Scientist: The surface this antibody Fv covers is a patch of strands and loops on the bacterial large ribosomal subunit protein bL27, with nonpolar side chains lying among polar and charged ones.

The target sequence is: MAHKKAGGSGHNGRDSNPKYRGVKVADGQEVLPGGVIIRQCGTHFHPGEGTDIGRDYTIFAITQGVVKFQRVGKTGKRVVVLPKAN

The starting design is: VH: QVQLVESGGGVVRPGRSLRLSCAASGFTLSGGLMNWVRQAPGKGLEWVAYILLIRSPTYYRDSVKGRFTISRDDSKNTLYLQMNSLRTEDTAVYYCARSLPIYYGGGSGYGAMDVWGLGTTVTVSS VL: DIVMTQSPLSLSVTPGEPASISCRSSQSLLFVYGLQLLDWYLQKPGHSPQLLIYLASNRASGVPDRFSGSGSGTEYTLKISRVEAEDVGVYYCMQATQLPYTFGQGTKLEIK

Here is the predicted structure of the unmutated complex.
Amino acid sequence: MAHKKAGGSGHNGRDSNPKYRGVKVADGQEVLPGGVIIRQCGTHFHPGEGTDIGRDYTIFAITQGVVKFQRVGKTGKRVVVLPKAN
Amino acid sequence: QVQLVESGGGVVRPGRSLRLSCAASGFTLSGGLMNWVRQAPGKGLEWVAYILLIRSPTYYRDSVKGRFTISRDDSKNTLYLQMNSLRTEDTAVYYCARSLPIYYGGGSGYGAMDVWGLGTTVTVSS
Amino acid sequence: DIVMTQSPLSLSVTPGEPASISCRSSQSLLFVYGLQLLDWYLQKPGHSPQLLIYLASNRASGVPDRFSGSGSGTEYTLKISRVEAEDVGVYYCMQATQLPYTFGQGTKLEIK
Repeated sequence: MAHKKAGGSGHNGRDSNPKYRGVKVADGQEVLPGGVIIRQCGTHFHPGEGTDIGRDYTIFAITQGVVKFQRVGKTGKRVVVLPKAN
Repeated sequence: QVQLVESGGGVVRPGRSLRLSCAASGFTLSGGLMNWVRQAPGKGLEWVAYILLIRSPTYYRDSVKGRFTISRDDSKNTLYLQMNSLRTEDTAVYYCARSLPIYYGGGSGYGAMDVWGLGTTVTVSS
Repeated sequence: DIVMTQSPLSLSVTPGEPASISCRSSQSLLFVYGLQLLDWYLQKPGHSPQLLIYLASNRASGVPDRFSGSGSGTEYTLKISRVEAEDVGVYYCMQATQLPYTFGQGTKLEIK
């Protein structure tokens, strides 16, 4: 089954977990404006400085720089794009 | 034929406003990154601002931030540059330009400006 | 802001001879995967700028192969192997590593 894998809360047998295939750019990597950072099914990560979120919850860079993933409180997660250090 | 045509330039006194238009043909302003670049008389090129057409986030150079605003009208396939509180140093030919998509390893984004409009002249003088 | 310095600022070339324009940046323009965020534009007299080279070394669509770009880090060069009359105009480099994007001051190329 091409795109129909075992679903629900099961954890085995899936090709890339659709929710998990969201992260396209790792912490510390550089991006250009318009670059996709995260594809997600809901707002698991929130946009921060240098990023924005689309209607499909995709988070993309709006400026160029270095991706950084941050905790917000105890359970929240945010992604920002910061100016590149020298 | 991919084309960009600016209009709306003119002669105004300092402190006044102008709205420039950038009409696109041969492609739709539905995705991508669009820039405004200016060139003062006898001078070089100066990047002014861009808009990323997904959700329309914008970035402006500091000297125009708060005075210039990019907007869009999808029904007319047109971008606008609203220029308020104009200064003599804003005198220039204004170009709109489309950024080329760039693909690299595991990412993508926008870079160089591969399509430029014809330019429209703004003169701010007392 | 990243300062882009071009040299020479003007250049007079006999048709058929080579030309070389350099561009130096105040900071590295290196991006991931060995890419360099440096572009070259030509503005012919009376015309809008046109893209010649992007990512330091890639020719834009329709640009003759007598144009080539090279360099890395903070030093970049545009070469024209044999200058033709249609090559007259002002050449600009631009960095796209850091906002605001910045251009060099331009190099005017003339025939003679």

How do the two meet?

Colleague: All structures and outcomes here are computed predictions, with no experimental measurements behind them. HC and LC mark the binder's heavy and light chains, and numbering is sequential along each chain.

Target P33 lies against HC L33 and Y50, while CDR-H2 covers target F60, I62 and T63 and forms a salt bridge to target D52. CDR-H3 and CDR-L1 share target L32, and CDR-L3 meets target T63 and Q64.

Scientist: What does HC L52->N do in CDR-H2?

Colleague: It is predicted to impair binding severely. The leucine rests against target G34, F60 and I62. Asparagine is similar in size but polar, so it probably suits that greasy patch poorly. The variant cannot be placed reliably, leaving its contacts unknown.

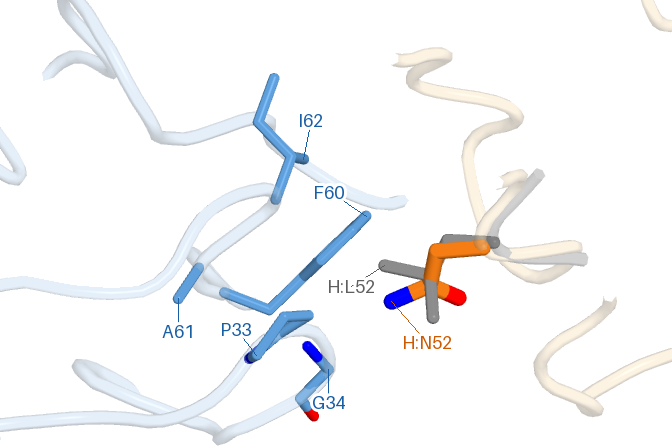
HC L52->N is overlaid on the earlier pose near target G34, F60 and I62, with the old side chain gray, the new one orange and target residues blue. The close-ups each come from a single predicted structure, whose polar contacts are dashed; the text goes by what most predictions agree on, which may be fewer bonds.

Scientist: How about HC Y50->N + HC L52->I + LC F31->Y?

Colleague: That ranks far lower than the start. HC Y50 touches target P33 and hydrogen-bonds to the backbone of target I62, while LC F31 covers target E30, V31 and L32. A short asparagine may fail to span the tyrosine's reach, but with three swaps and no trustworthy pose, the cause stays open.

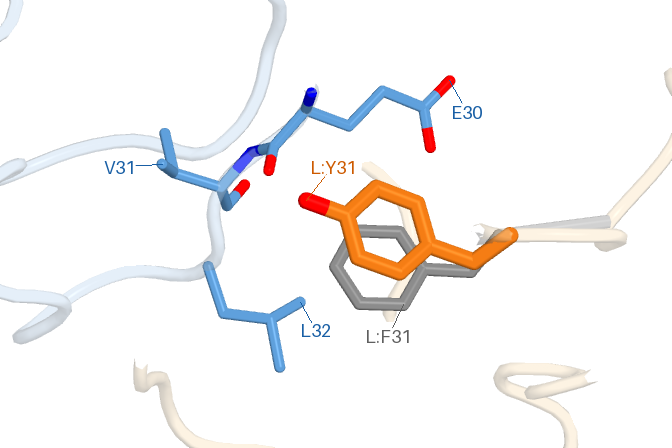
LC F31->Y is overlaid on the earlier pose beside target E30, V31 and L32.

Scientist: And HC Y50->F + LC L99->I?

Colleague: The pair is expected to hurt. Phenylalanine keeps the ring against target P33 but lacks the hydroxyl that bonds to target I62. In CDR-L3, isoleucine trades contact with target T63 for a backbone hydrogen bond to target Q64. HC L33 and Y110 also lose their hold on target P33, so the hydroxyl may be only part of the explanation.

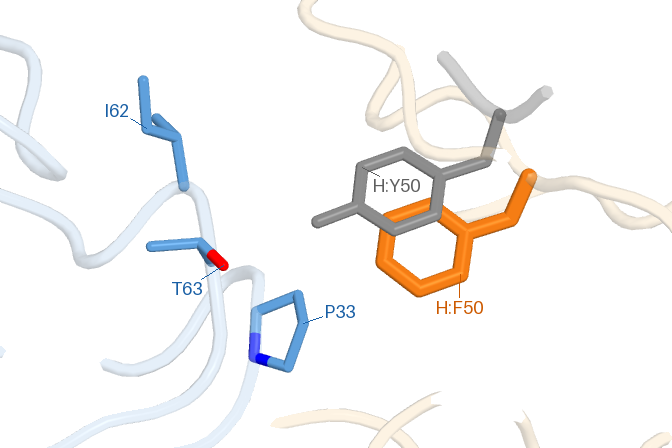
HC Y50->F is shown with target P33, I62 and T63.

Scientist: What comes of HC P57->E + HC Y104->H + LC Q98->T?

Colleague: Predicted binding diminishes sharply. Originally, HC P57 lies against target I62, HC Y104 lies against target L32, and LC Q98 grazes target Q64. A charge and a smaller polar ring could be poor partners for those nonpolar side chains, though there is no dependable pose to check this against.

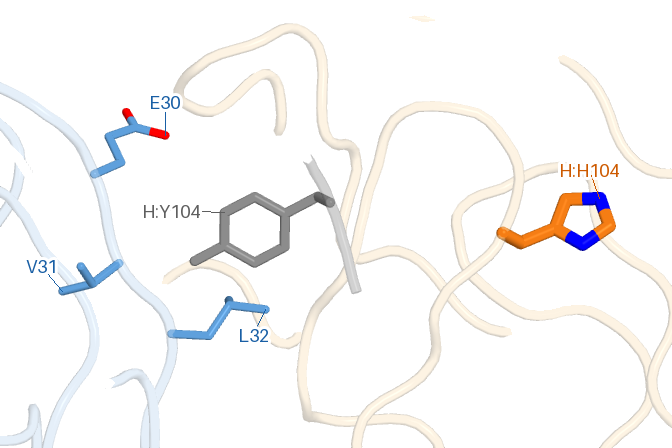
HC Y104->H is overlaid on the earlier pose near target E30, V31 and L32.

Scientist: What about LC L99->N alone?

Colleague: It is predicted to improve binding, and it becomes the running best. Leucine leans on target T63, whereas asparagine hydrogen-bonds to target Q64 through both backbone and side chain. An amide can donate and accept hydrogen bonds, which plausibly makes it a good partner for glutamine.

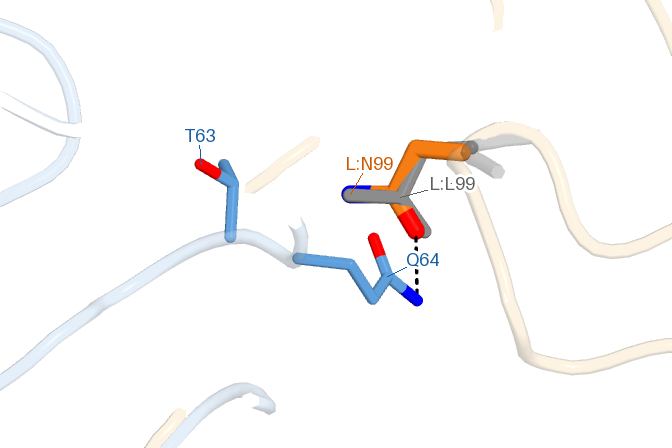
LC L99->N is shown beside target T63 and Q64.

Scientist: From there, what does LC A96->G + LC N99->L give?

Colleague: The ranking is essentially unchanged, so the running best stays. Glycine loses the alanine's backbone bond to target Q64, and leucine replaces the asparagine's bonds with packing against target T63 and Q64. These contacts don't explain the tie, which cautions against treating every hydrogen bond as a gain.

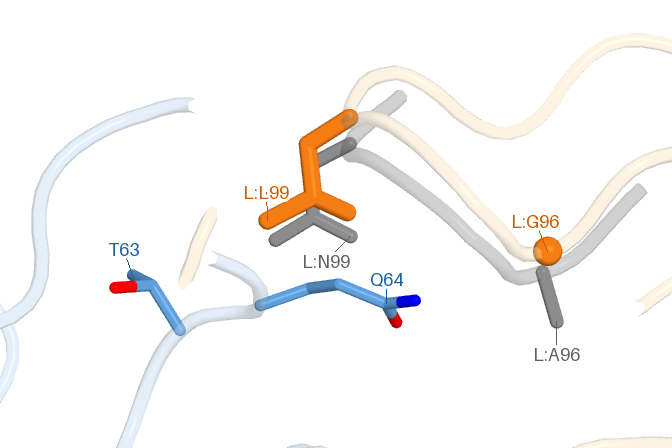
LC A96->G + LC N99->L is shown with target T63 and Q64.

Scientist: How does HC L52->I + LC V32->S fare?

Colleague: It ranks higher, and both swaps carry forward. Isoleucine keeps the leucine's contacts and also reaches target P33. In CDR-L1, valine only brushes target E30, while serine bonds to it through backbone and hydroxyl, a natural match for a carboxylate. LC Y33 gains a bond to target Q29 and HC Y104 one to the backbone of target L32, although HC R55 loses contact with target F60 and the I53 backbone. Either swap or both could supply the benefit.

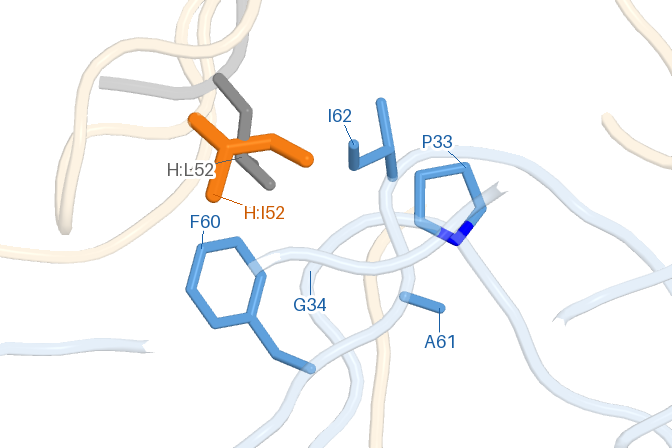
HC L52->I is shown among target P33, G34, F60 and I62.

Scientist: What happens with HC S108->G + LC Y33->N + LC N99->T?

Colleague: Together they are expected to hurt badly. Threonine still bonds to target Q64, but the shorter LC N33 loses the bond to target Q29. HC position 108 makes only glancing contact either way, yet nearby HC Y104 comes off target L32. Glycine might loosen CDR-H3, though the variant doesn't isolate that effect.

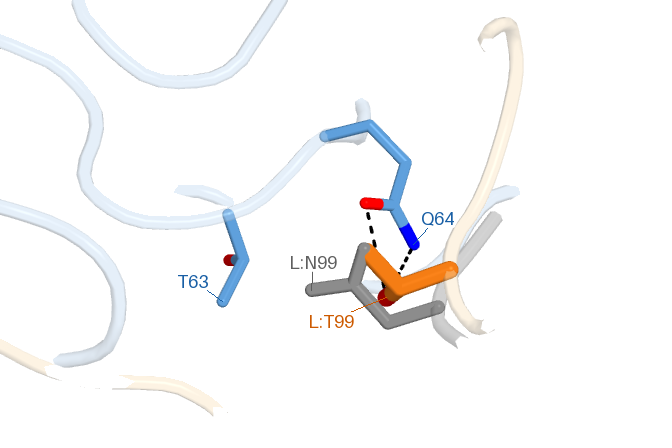
LC N99->T is shown next to target T63 and Q64.

Scientist: And HC I52->L + HC R55->Y + LC N99->L?

Colleague: This ranks much lower than the running best. Tyrosine lies against target G54, R55 and F60 but cannot replace the arginine's salt bridge to target D52. HC L52 no longer reaches target P33, and LC positions 96 and 99 stop bonding to target Q64. The new packing apparently fails to offset those losses.

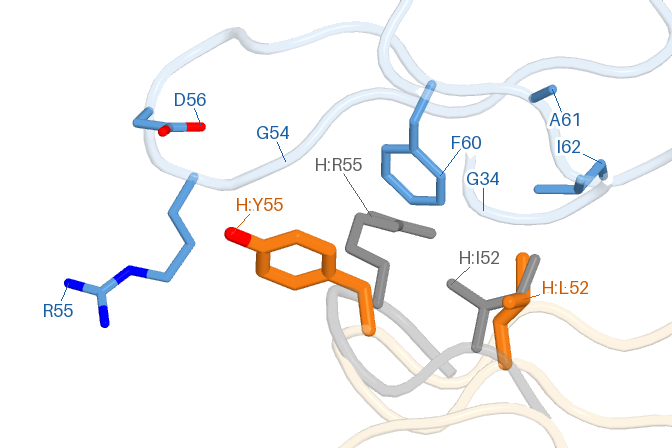
HC I52->L + HC R55->Y is shown near target G34, G54, R55, F60 and I62.

Scientist: What does LC N99->Y do by itself?

Colleague: In this design it is predicted to diminish binding greatly. The asparagine's bond to target Q64 disappears, as does the one from LC A96, and the ring merely skims target P33 and Q64. In these surroundings, the larger side chain seems to disrupt polar contacts without settling against the surface.

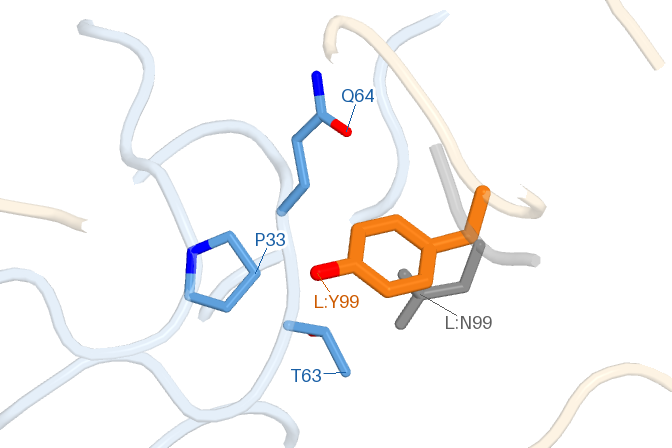
LC N99->Y is shown with target P33, T63 and Q64.

Scientist: Where does HC R55->G + LC L37->Y + LC T97->L land?

Colleague: It ranks far lower. Glycine removes the salt bridge to target D52, while both new LC side chains touch target L32. The binder shifts, pulling HC L33 and Y50 off target P33. Losing a charged anchor, adding bulk near target L32, or both could drive that movement.

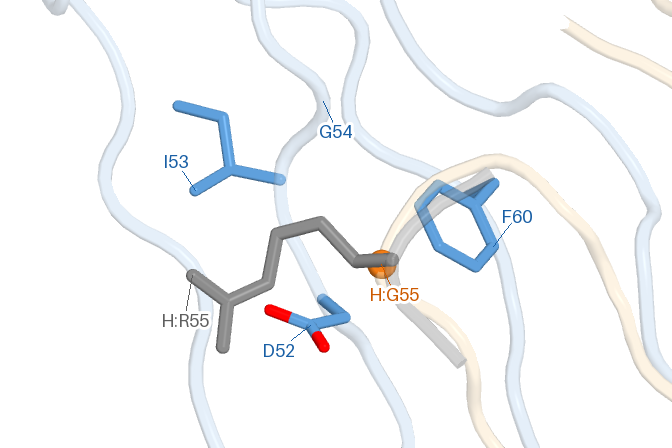
HC R55->G is shown beside target D52, I53, G54 and F60.

Scientist: What about HC Y110->S + LC F31->N?

Colleague: Those swaps are predicted to impair binding strongly. Serine retains the backbone-to-backbone bond with target P33 but loses the ring's contact with target G34. Asparagine gives up the phenylalanine's cover of target E30, V31 and L32, and LC S32 loses its side-chain bond to target E30. Small polar groups probably cannot stand in for these broad aromatic faces.

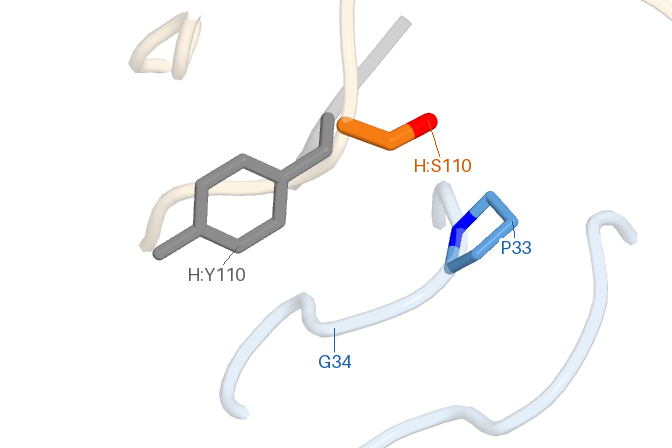
HC Y110->S is shown with target P33 and G34.

Scientist: And HC Y110->F + LC Y33->D + LC A96->G?

Colleague: It ranks about level, and the swaps aren't kept. Phenylalanine preserves the contacts with target P33 and G34, suggesting that this tyrosine's hydroxyl is dispensable. Glycine keeps the backbone bond to target Q64 this time. Aspartate loses the bond to target Q29, so that bond may be minor or offset elsewhere.

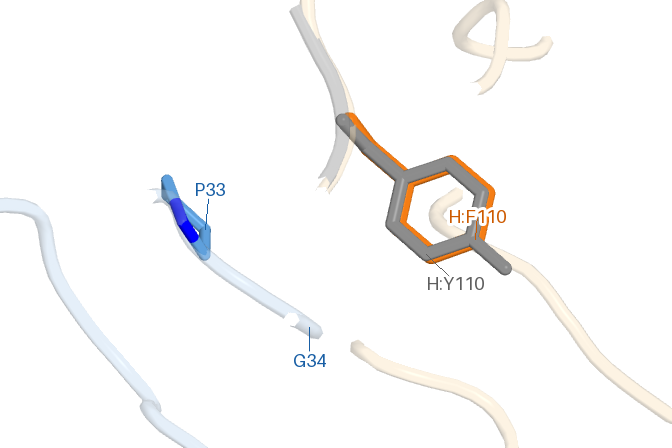
HC Y110->F is shown against target P33 and G34.

Scientist: How does HC P57->L + HC Y110->D + LC S32->R compare?

Colleague: It is expected to hurt a great deal. The swaps replace a proline resting on target F60 and I62, a ring covering target G34, and a serine bonded to target E30. Arginine might seem a match for that glutamate, but it needs much more room than serine. No reliable pose emerges, so the individual effects are unclear.

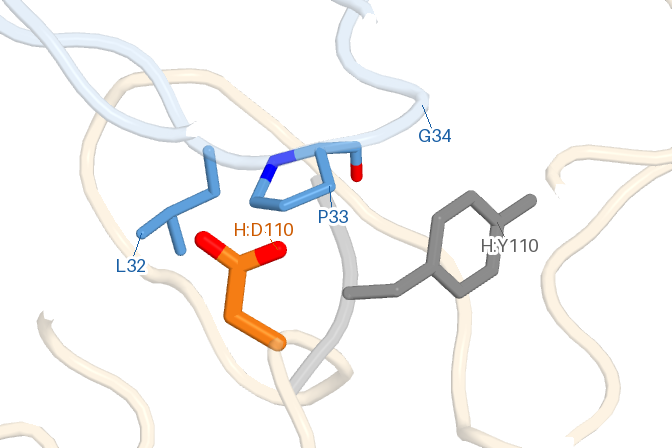
HC Y110->D is overlaid on the earlier pose near target L32, P33 and G34.

Scientist: What comes of HC G111->I + LC T97->R + LC N99->Y?

Colleague: The combination is predicted to boost binding and becomes the running best. Where threonine hardly reaches target Q64, arginine bonds to it and forms a salt bridge with target E30, despite the like charge of target K84 nearby. Tyrosine now lies against target Q64 and bonds to its backbone. HC position 111 has no stable target contact before or after, though HC S108 gains a bond to the backbone of target V36.

Since LC N99->Y alone ranks far lower, its fit appears to depend on the accompanying swaps. Perhaps the arginine helps position target Q64, but no single swap can take the credit.

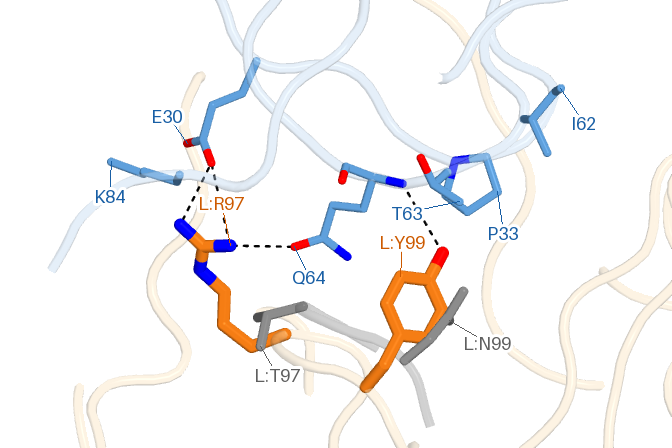
LC T97->R + LC N99->Y is shown with target E30, P33, T63, Q64 and K84.

Scientist: What does HC Y50->W + LC F31->E do on that background?

Colleague: Modelled binding diminishes steeply. Tryptophan touches target P33 and I62 but loses the tyrosine's bond to the I62 backbone, and HC I52 and P57 come away from target F60. Glutamate abandons the phenylalanine's packing and puts a negative charge beside target E30. Crowding and repulsion are both plausible causes.

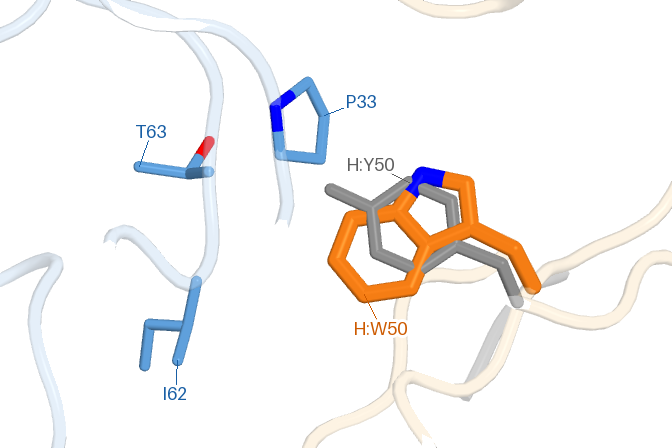
HC Y50->W is shown beside target P33, I62 and T63.

Scientist: And HC Y59->S?

Colleague: That ranks lower. Serine loses the ring's contact with target T63, and LC F31 and Y99 lose theirs with target Q64. The tyrosine may therefore help seat this stretch of the target against both chains.

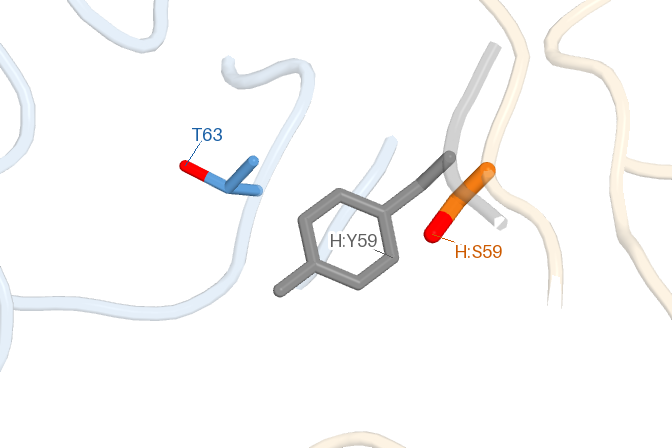
HC Y59->S is shown with target T63.

Scientist: Which design stands highest overall?

Colleague: It is the one carrying HC L52->I + HC G111->I + LC V32->S + LC T97->R + LC L99->Y. It ranks far higher than the start, and its interface is predicted with confidence.

Its sequence is: VH: QVQLVESGGGVVRPGRSLRLSCAASGFTLSGGLMNWVRQAPGKGLEWVAYIILIRSPTYYRDSVKGRFTISRDDSKNTLYLQMNSLRTEDTAVYYCARSLPIYYGGGSGYIAMDVWGLGTTVTVSS VL: DIVMTQSPLSLSVTPGEPASISCRSSQSLLFSYGLQLLDWYLQKPGHSPQLLIYLASNRASGVPDRFSGSGSGTEYTLKISRVEAEDVGVYYCMQARQYPYTFGQGTKLEIK

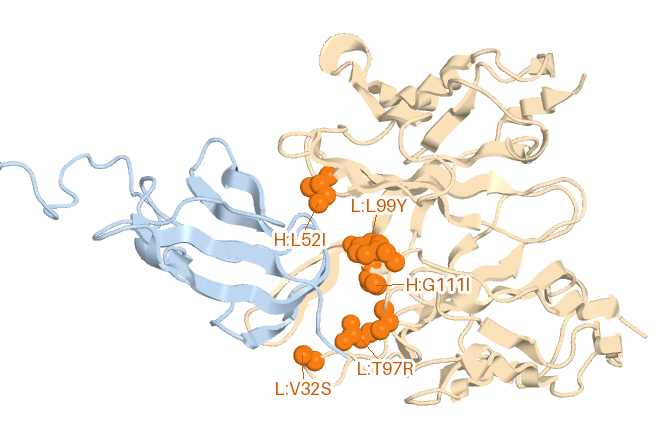
The whole final complex is shown with the target pale blue, the binder pale orange and the side chains that differ from the start as orange spheres.

Scientist: So what does this target want from a binder?

Colleague: The predictions favor nonpolar cover over target L32, P33, G34, F60 and I62. That means an aliphatic side chain at HC 52 and aromatic rings at HC 110 and LC 31. Tyrosine suits HC 50, where it also bonds to the target backbone, and HC 59, where it covers target T63.

Around that core, they favor matched polar partners: arginine at HC 55 for target D52, and serine at LC 32 with arginine at LC 97 for target E30. At LC 99, facing target Q64, asparagine is favored as a lone swap, and tyrosine only alongside LC R97 and HC I111.

They disfavor a polar side chain at HC 52, shrinking the contacting rings, removing the salt bridge to target D52, and placing an acid at LC 31 beside target E30. Much of this rests on combined swaps, so the most direct evidence concerns HC 52, HC 59 and LC 99.